Mutating a nanobody against a DUF2470 protein

The target is a DUF2470 domain-containing protein from Stackebrandtia, or possibly one domain of it: MSNPFTPEVIAAITRHMNHDHGEDTLLICRGVGGHPDATAATMDTFDGDGADFTATVGGSPTTLRIPWSRPLTQRAEVRPEIVRIFHESRAKLGLAD

The starting nanobody, numbered sequentially along its chain, is: QVQLQESGGGLVQAGGSLRLSCAASAAIFRNADMGWYRQAPGKERAAAAAAYLGGGTKAADSVKGRFTISRDNAKNTVYLQMNSLKPEDTAVYYCAATRLFEEEPKYWGQGTQVTVSS

Folding the sequences together gives this model.
Amino acid sequence: MSNPFTPEVIAAITRHMNHDHGEDTLLICRGVGGHPDATAATMDTFDGDGADFTATVGGSPTTLRIPWSRPLTQRAEVRPEIVRIFHESRAKLGLAD
Amino acid sequence: QVQLQESGGGLVQAGGSLRLSCAASAAIFRNADMGWYRQAPGKERAAAAAAYLGGGTKAADSVKGRFTISRDNAKNTVYLQMNSLKPEDTAVYYCAATRLFEEEPKYWGQGTQVTVSS
């Protein structure tokens, strides 16, 4: 029921992705997120089971959720999961290597 | 031990150009955002430019329009093309690698001196 991550941890990670890695966040939504025609994206929040994103598709916001590979409880586990999803997204879009 | 190796520094006249290179191991390069930092005499080390693994680049306001960073993933090498150099660009330039989605560099080169004479 409860989110194992504090609001401070969620804000720090989502802000970093949105302000410093906006293009990477877009790639995630295009790839694993399933919206290859998205033109913008934000990481909105996350919990122990996955992360929620908003992608702009055809000029309209579309929400989506990407599950983690396993339940997470520690901040240190989040970055590796985002990295995994990013590489999967690049592979799905034919950009890997 | 050196995991990032800079080259291309030297002495150049104001208005001139210089191209820095930084070779990295594949293990570092393939999972990192690459960047150039510089430290002028008496100053703190500061970011000059970044090339993100996913694409895209950024440059500090002080060098925008004059410095261009690029990365060659096949050669595991990042470049800094420096044009219209000014004496205030004199600094030690460091290559750095930041593991993907981390906020601070983990790996640093030894640095290469760039000196711009007036």

All the structures and effects we discuss are predicted by a model, not measured, and real binding may differ.

We begin by mutating the nanobody's Asn31 to Val, Tyr52 to Lys, Gly54 to Ser and Leu100 to Phe. Asn31, in CDR1, hydrogen bonds to the target's His87. In CDR2, Tyr52 rests against the target's His21 and Gly54 sits at the edge of contact, while Leu100, in CDR3, lies against the target's Val83 and Phe86. This variant is predicted to impair binding severely. The model cannot place it reliably, and we cannot single out a cause.

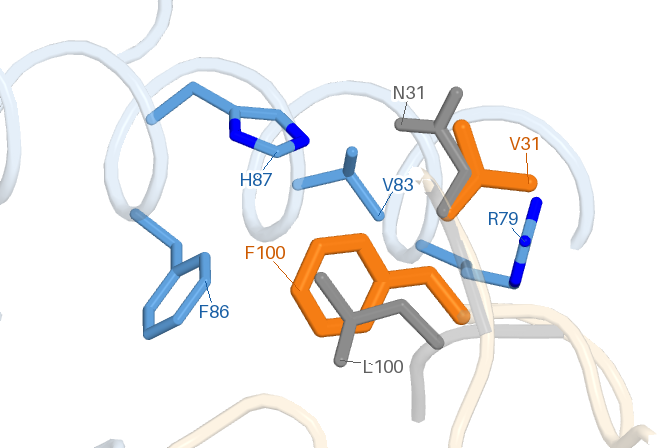
Leu100 to Phe and Asn31 to Val, overlaid on the earlier pose near Val83, Phe86 and His87, with old side chains gray, new ones orange and target residues blue. Each close-up shows one of several predicted models, with close polar atoms joined by dashes; the text counts only contacts that most of the models share.

Next we combine Gly54 to Ser, Lys58 to Arg, Phe101 to Tyr and Glu103 to Lys. Lys58 grazes the target's His19 and Asp20, and Glu103 leans on its His16. Phe101 nestles among the target's Met17, His21, Asp24, Ile82, Val83 and Phe86, with a backbone hydrogen bond to His16. Computed binding goes down sharply, and no dependable pose emerges. The added hydroxyl and the charge reversal are both plausible causes.

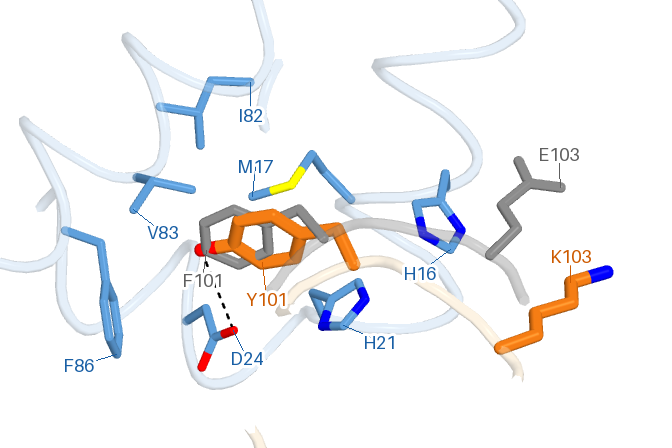
Phe101 to Tyr and Glu103 to Lys, with the target's His16, Met17, His21 and Ile82.

Now take Glu102 to Asn alone. This CDR3 glutamate forms a salt bridge with the target's Arg79 and a backbone hydrogen bond to its His16. Predicted affinity is lower. The pose is uncertain, but a shorter, neutral amide cannot make a salt bridge, which probably accounts for the loss.

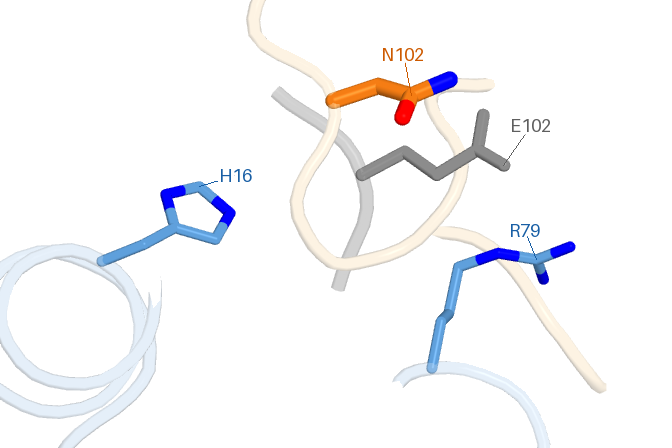
Glu102 to Asn, beside the target's His16 and Arg79.

What about Phe101 to Ile, where the ring sits between the target's Met17, Ile82 and their neighbors? This is expected to be a much weaker binder, with no trustworthy placement. Isoleucine is also hydrophobic, so the site probably depends on the size and flat shape of the ring.

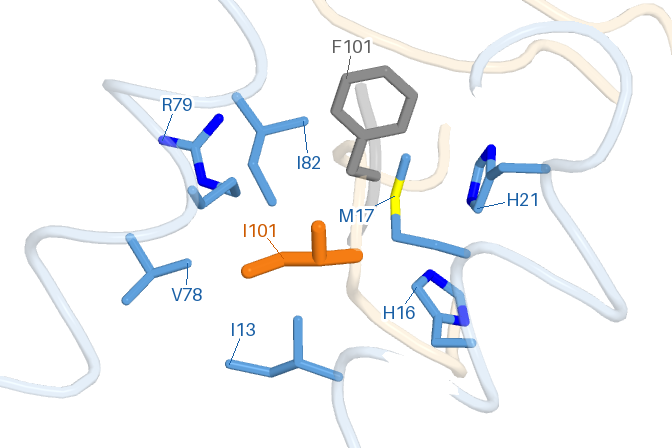
Phe101 to Ile, with the target's His16, Met17, His21 and Ile82.

In CDR2 we try Gly54 to Pro. The glycine only brushes the target's Asp24, Leu27, Phe86 and Arg90. The mutation is predicted to diminish binding greatly, and the complex is poorly defined. Proline restricts the backbone and removes its amide hydrogen, which this loop may not tolerate.

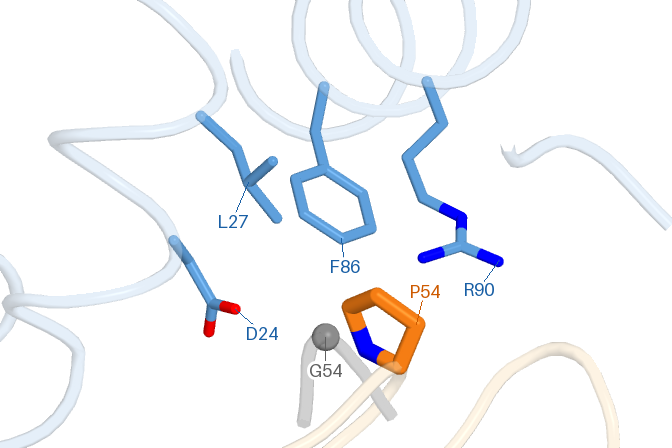
Gly54 to Pro, overlaid on the earlier pose near the target's Asp24, Leu27, Phe86 and Arg90.

Another variant joins Leu53 to Met, Leu100 to Ile, Phe101 to Ile and Glu102 to Asp. Leu53 skims the target's Phe86, His87 and Arg90, while the CDR3 residues hold its hydrophobic patch and Arg79. Computed binding goes down, though less than with Ile101 alone. Without a reliable pose, that difference is unexplained.

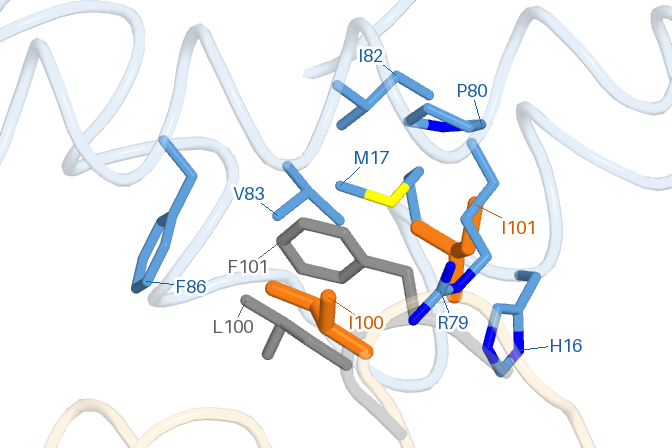
Phe101 to Ile and Leu100 to Ile, overlaid on the earlier pose near the target's Ile82, Val83 and Phe86.

Turning to CDR1, we mutate Asp33 to Tyr. The aspartate makes only glancing contact with the target's His21. Predicted affinity is far lower, and the model settles on no clear arrangement. A large ring may not fit here, or the lost charge may matter.

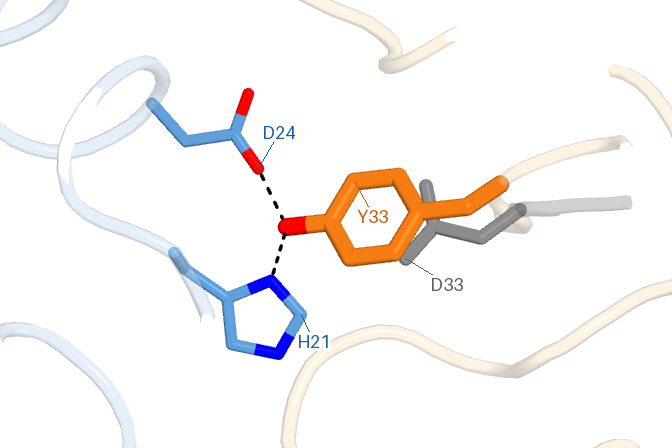
Asp33 to Tyr, near the target's His21 and Asp24.

Still working from the starting sequence, we change Arg99 to Glu. This CDR3 arginine has no consistent contact with the target. The mutation is predicted to boost binding. Glu99 just reaches the target's Arg79, so the likely reason is electrostatic: a positive charge near that arginine has become a negative one. We carry Glu99 forward in the best design so far.

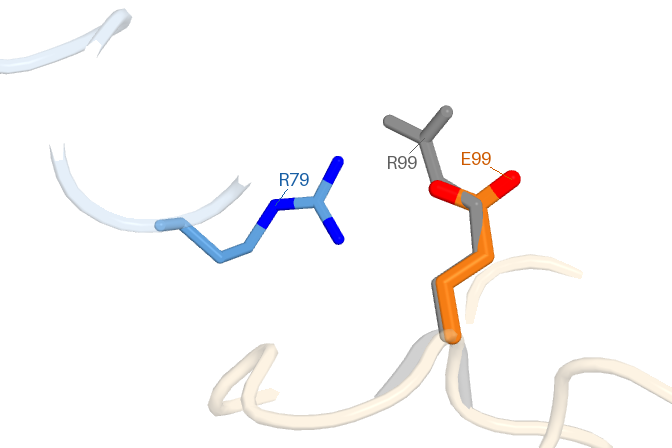
Arg99 to Glu, beside the target's Arg79.

From there we try Glu99 to Asp, shortening the side chain that brushes the target's Arg79. The result is expected to be a weaker binder. Asp99 still grazes the arginine, and the nanobody's Leu53 now lies against the target's Phe86. The charge is unchanged, so glutamate's extra reach probably helps, and we keep it.

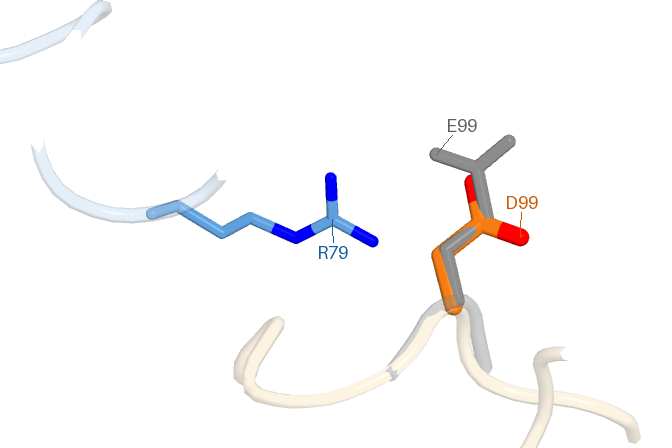
Glu99 to Asp, beside the target's Arg79.

The same shortening, Glu103 to Asp, alters the residue resting on the target's His16. Computed binding goes down. Yet Asp103 gains a hydrogen bond to His16, and the nanobody's Leu53 again settles against the target's Phe86. These contacts do not explain the loss, and they remind us that a new hydrogen bond need not be a net gain.

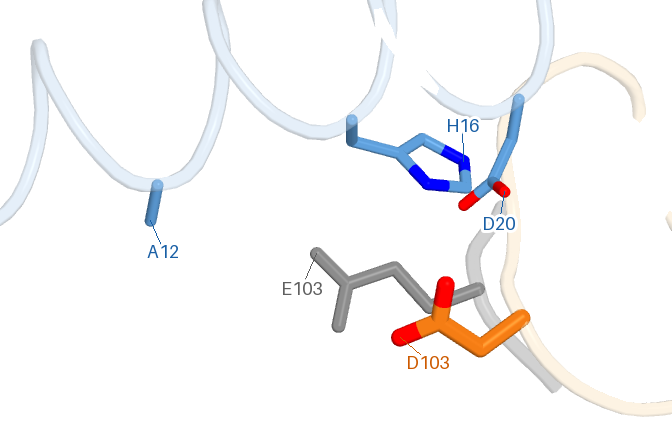
Glu103 to Asp, with the target's Ala12, His16 and Asp20.

Now consider Tyr52 to Asp, Leu100 to Tyr, Phe101 to Tyr and Glu102 to Val. In the best design so far, Tyr52 skims the target's Asp20 and His21. Leu100 has a backbone hydrogen bond to the target's Arg79 and shares the hydrophobic patch with Phe101, while Glu102 pairs with that arginine. The combination is predicted to impair binding heavily and yields no credible pose. Plausibly, it disturbs the packing and charge pairing together.

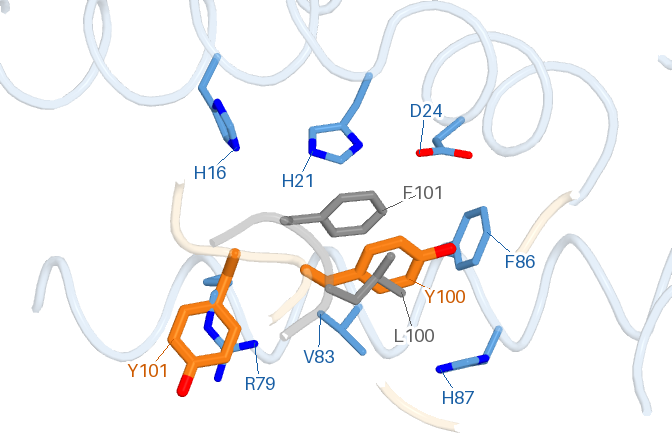
Leu100 to Tyr and Phe101 to Tyr, overlaid on the earlier pose near the target's His21, Val83 and Phe86.

We return to CDR2 with Gly54 to Trp, at the position lightly touching the target's Asp24 and Phe86. Predicted affinity is much lower. The nanobody docks differently, with Trp54 against the target's Ile13, Met17, Val78, Arg79 and Ile82, hydrogen bonded to its His16 and, through the backbone, to its Arg75. The indole is probably too large for the original arrangement, and its new contacts do not compensate.

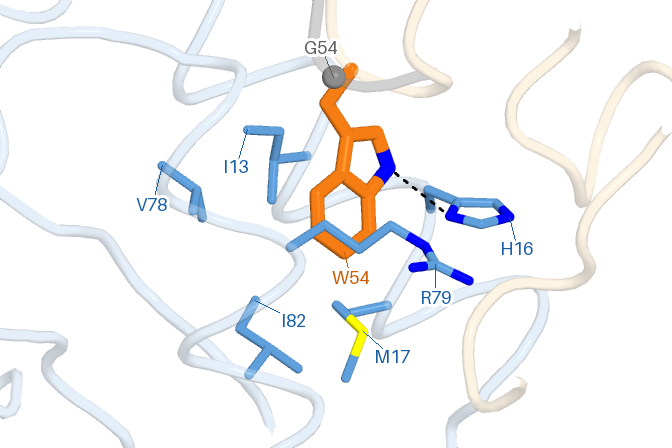
Gly54 to Trp, with the old binder overlaid on the new pose near the target's Ile13, His16, Met17 and Ile82.

Next come Arg30 to Ile and Ala32 to Leu in CDR1, with Leu53 to Ala and Gly54 to Asn in CDR2. Neither CDR1 residue steadily contacts the target, and both CDR2 residues hover near its Arg90. Together they are predicted to improve binding. Ile30 lies against the target's His87 and Asp97. Asn54 fits against the target's Asp24 and Phe86, hydrogen bonding to Asp24 and, through the backbone, to Arg90. Ala53 grazes Arg90, and Leu32 has no steady contact. A modest amide seems to suit this partly polar spot, but no single mutation can take the credit. All four join Glu99 in the best design so far.

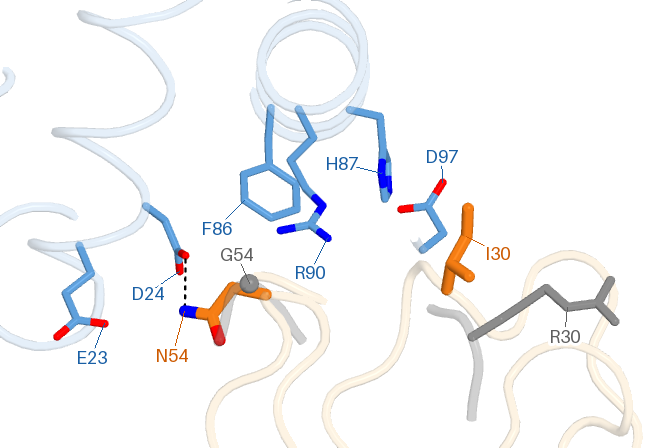
Gly54 to Asn and Arg30 to Ile, with the target's Asp24, Phe86, His87, Arg90 and Asp97.

On that background we test Leu100 to Ile, where leucine covers the target's Val83 and Phe86. This is expected to be a weaker binder. Ile100 keeps those partners and the backbone hydrogen bond to the target's Arg79, so the contacts offer no explanation. Branching closer to the backbone may simply fit less well.

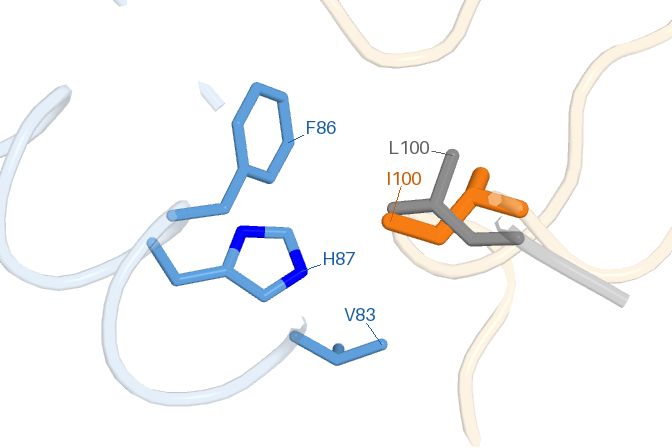
Leu100 to Ile, with the target's Val83, Phe86 and His87.

We then combine Asn31 to Pro, Leu100 to Ile, Phe101 to Tyr and Glu103 to Met. The old residues touch the target's His87, its hydrophobic patch and its His16. Computed binding goes down steeply, and the pose shifts. Pro31 and Ile30 lose the target's His87, and Ile100 leaves its Val83 and Phe86. Tyr101 hydrogen bonds to the target's Asp24 but gives up Phe86 and the backbone bond to His16, while Met103 rests on the target's Ala12 and His16. The nanobody's Asp33 and Tyr52 gain hydrogen bonds to the target's His21 and Asp20, respectively, apparently too little to repay the lost packing.

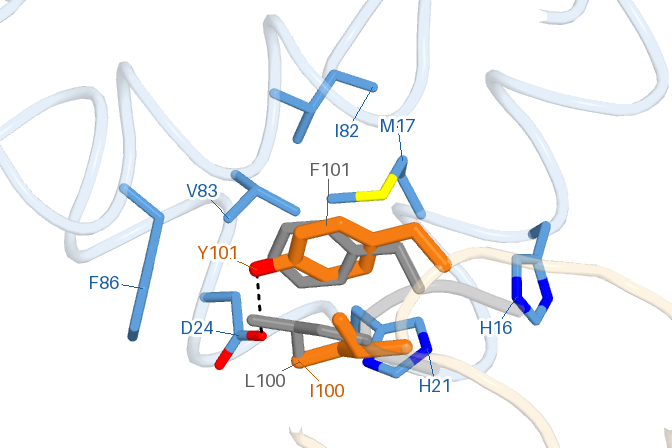
Phe101 to Tyr and Leu100 to Ile, with the target's His16, Asp24, Val83 and Phe86.

Leu100 to Met puts an unbranched side chain where leucine meets the target's Val83 and Phe86. It is predicted to diminish binding. Met100 keeps both partners, and the nanobody's Asn31 now also touches Val83, but the backbone hydrogen bond to the target's Arg79 disappears. Since isoleucine kept that bond and also fell short, leucine's particular shape is probably what matters.

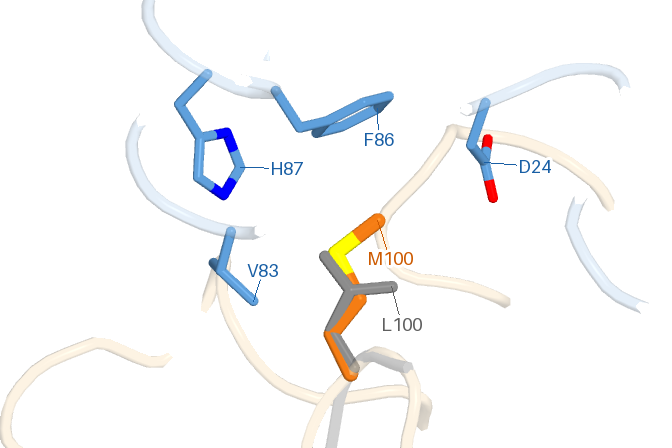
Leu100 to Met, with the target's Asp24, Val83, Phe86 and His87.

Now we revert Ile30 to Arg and Asn54 to Gly, adding Glu103 to Gly and Lys106 to Gln. Ile30 touches the target's His87 and Asp97, Asn54 its Asp24, Phe86 and Arg90, and Glu103 its His16. Lys106, in CDR3, has no regular partner. Predicted affinity is far lower, and the placement is unreliable. Lost contacts or a more flexible CDR3 could be responsible.

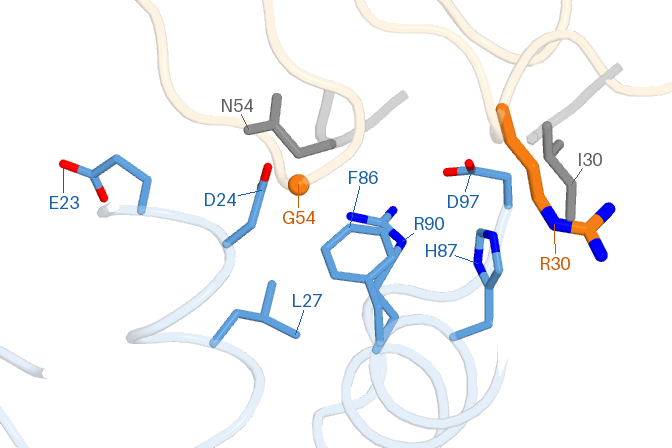
Asn54 to Gly and Ile30 to Arg, with the target's Asp24, Phe86, His87 and Asp97.

Another combination is Asp33 to Thr, Phe101 to Val, Glu102 to Leu and Glu103 to Asp. Asp33 skims the target's His21, and the CDR3 residues engage its hydrophobic patch, Arg79 and His16. We expect a much weaker binder from this prediction, which gives no convincing pose. Losing both the ring and the salt bridge is a likely cause, consistent with the earlier single mutations.

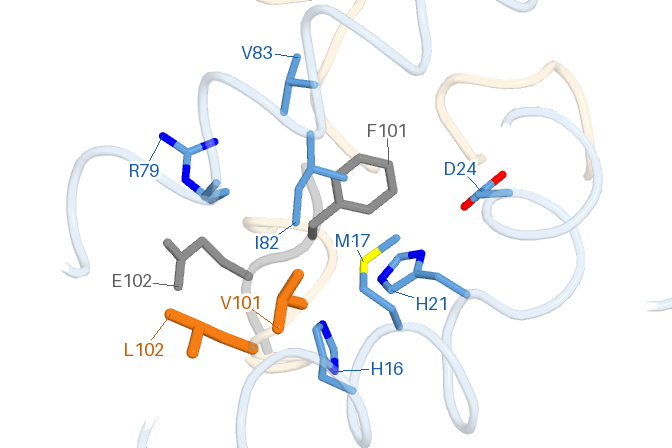
Phe101 to Val and Glu102 to Leu, overlaid on the earlier pose near the target's His16, Met17, Arg79 and Ile82.

We also try Ile30 to Arg, Ala53 to Leu and Asn54 to Gly, together with Glu103 to Pro. The first three contact the target around His87, Arg90 and Asp24, and Glu103 meets its His16. Computed binding is essentially unchanged, so the best design so far stands. Arg30 has no steady contact, Leu53, Gly54 and Pro103 only graze the target, and Asn31 loses its bond to the target's His87. In possible compensation, the nanobody's Tyr52 rests on the target's His21 and hydrogen bonds to the backbone of Asp20, while its Lys58 forms a salt bridge with that aspartate. Ile30 and Asn54 thus appear dispensable in this setting, and Leu32 or Pro103 may contribute indirectly.

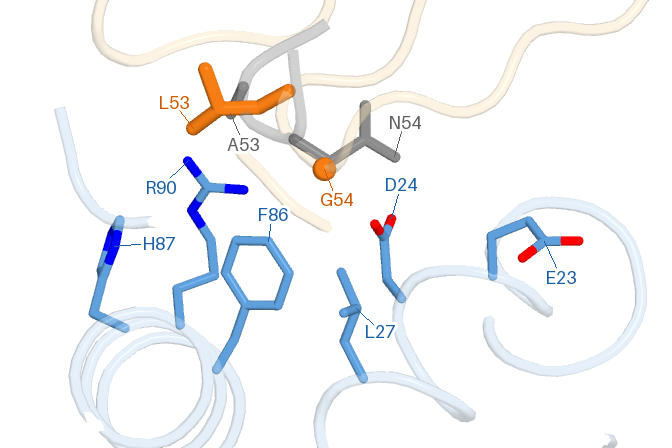
Asn54 to Gly and Ala53 to Leu, with the target's Asp24, Phe86, His87 and Arg90.

The best design overall carries Arg30 to Ile, Ala32 to Leu, Leu53 to Ala, Gly54 to Asn and Arg99 to Glu. It is expected to be a much stronger binder than the starting nanobody, though its modelled interface is only moderately certain. Its sequence is: QVQLQESGGGLVQAGGSLRLSCAASAAIFINLDMGWYRQAPGKERAAAAAAYANGGTKAADSVKGRFTISRDNAKNTVYLQMNSLKPEDTAVYYCAATELFEEEPKYWGQGTQVTVSS

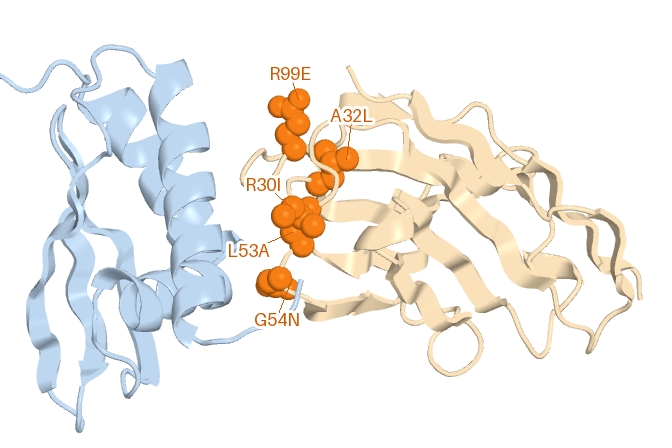
The final complex, with the target pale blue, the binder pale orange and side chains that differ from the start as orange spheres.

So what does this target want? The predictions favor a CDR3 that covers its largely helical surface, with Phe101 among the target's Met17, His21, Ile82, Val83 and Phe86, and Leu100 against Val83 and Phe86. They favor long acidic side chains at binder positions 99 and 102, both of which form salt bridges with the target's Arg79 in the final model, and glutamate over aspartate at 103, beside its His16. Around this core, the binder's Ile30 and Asn31 meet the target's His87, and Asn54 meets its Asp24, although these contacts look replaceable.

The predictions argue against swapping the ring at binder position 101 for an aliphatic side chain, reshaping Leu100, shortening the glutamates or restoring the positive charge at 99. They also disfavor tyrosine at 33 and proline or tryptophan at 54. Above all, they favor preserving the hydrophobic fit and the charge pairing with the target's Arg79 over adding hydrogen bonds at their expense.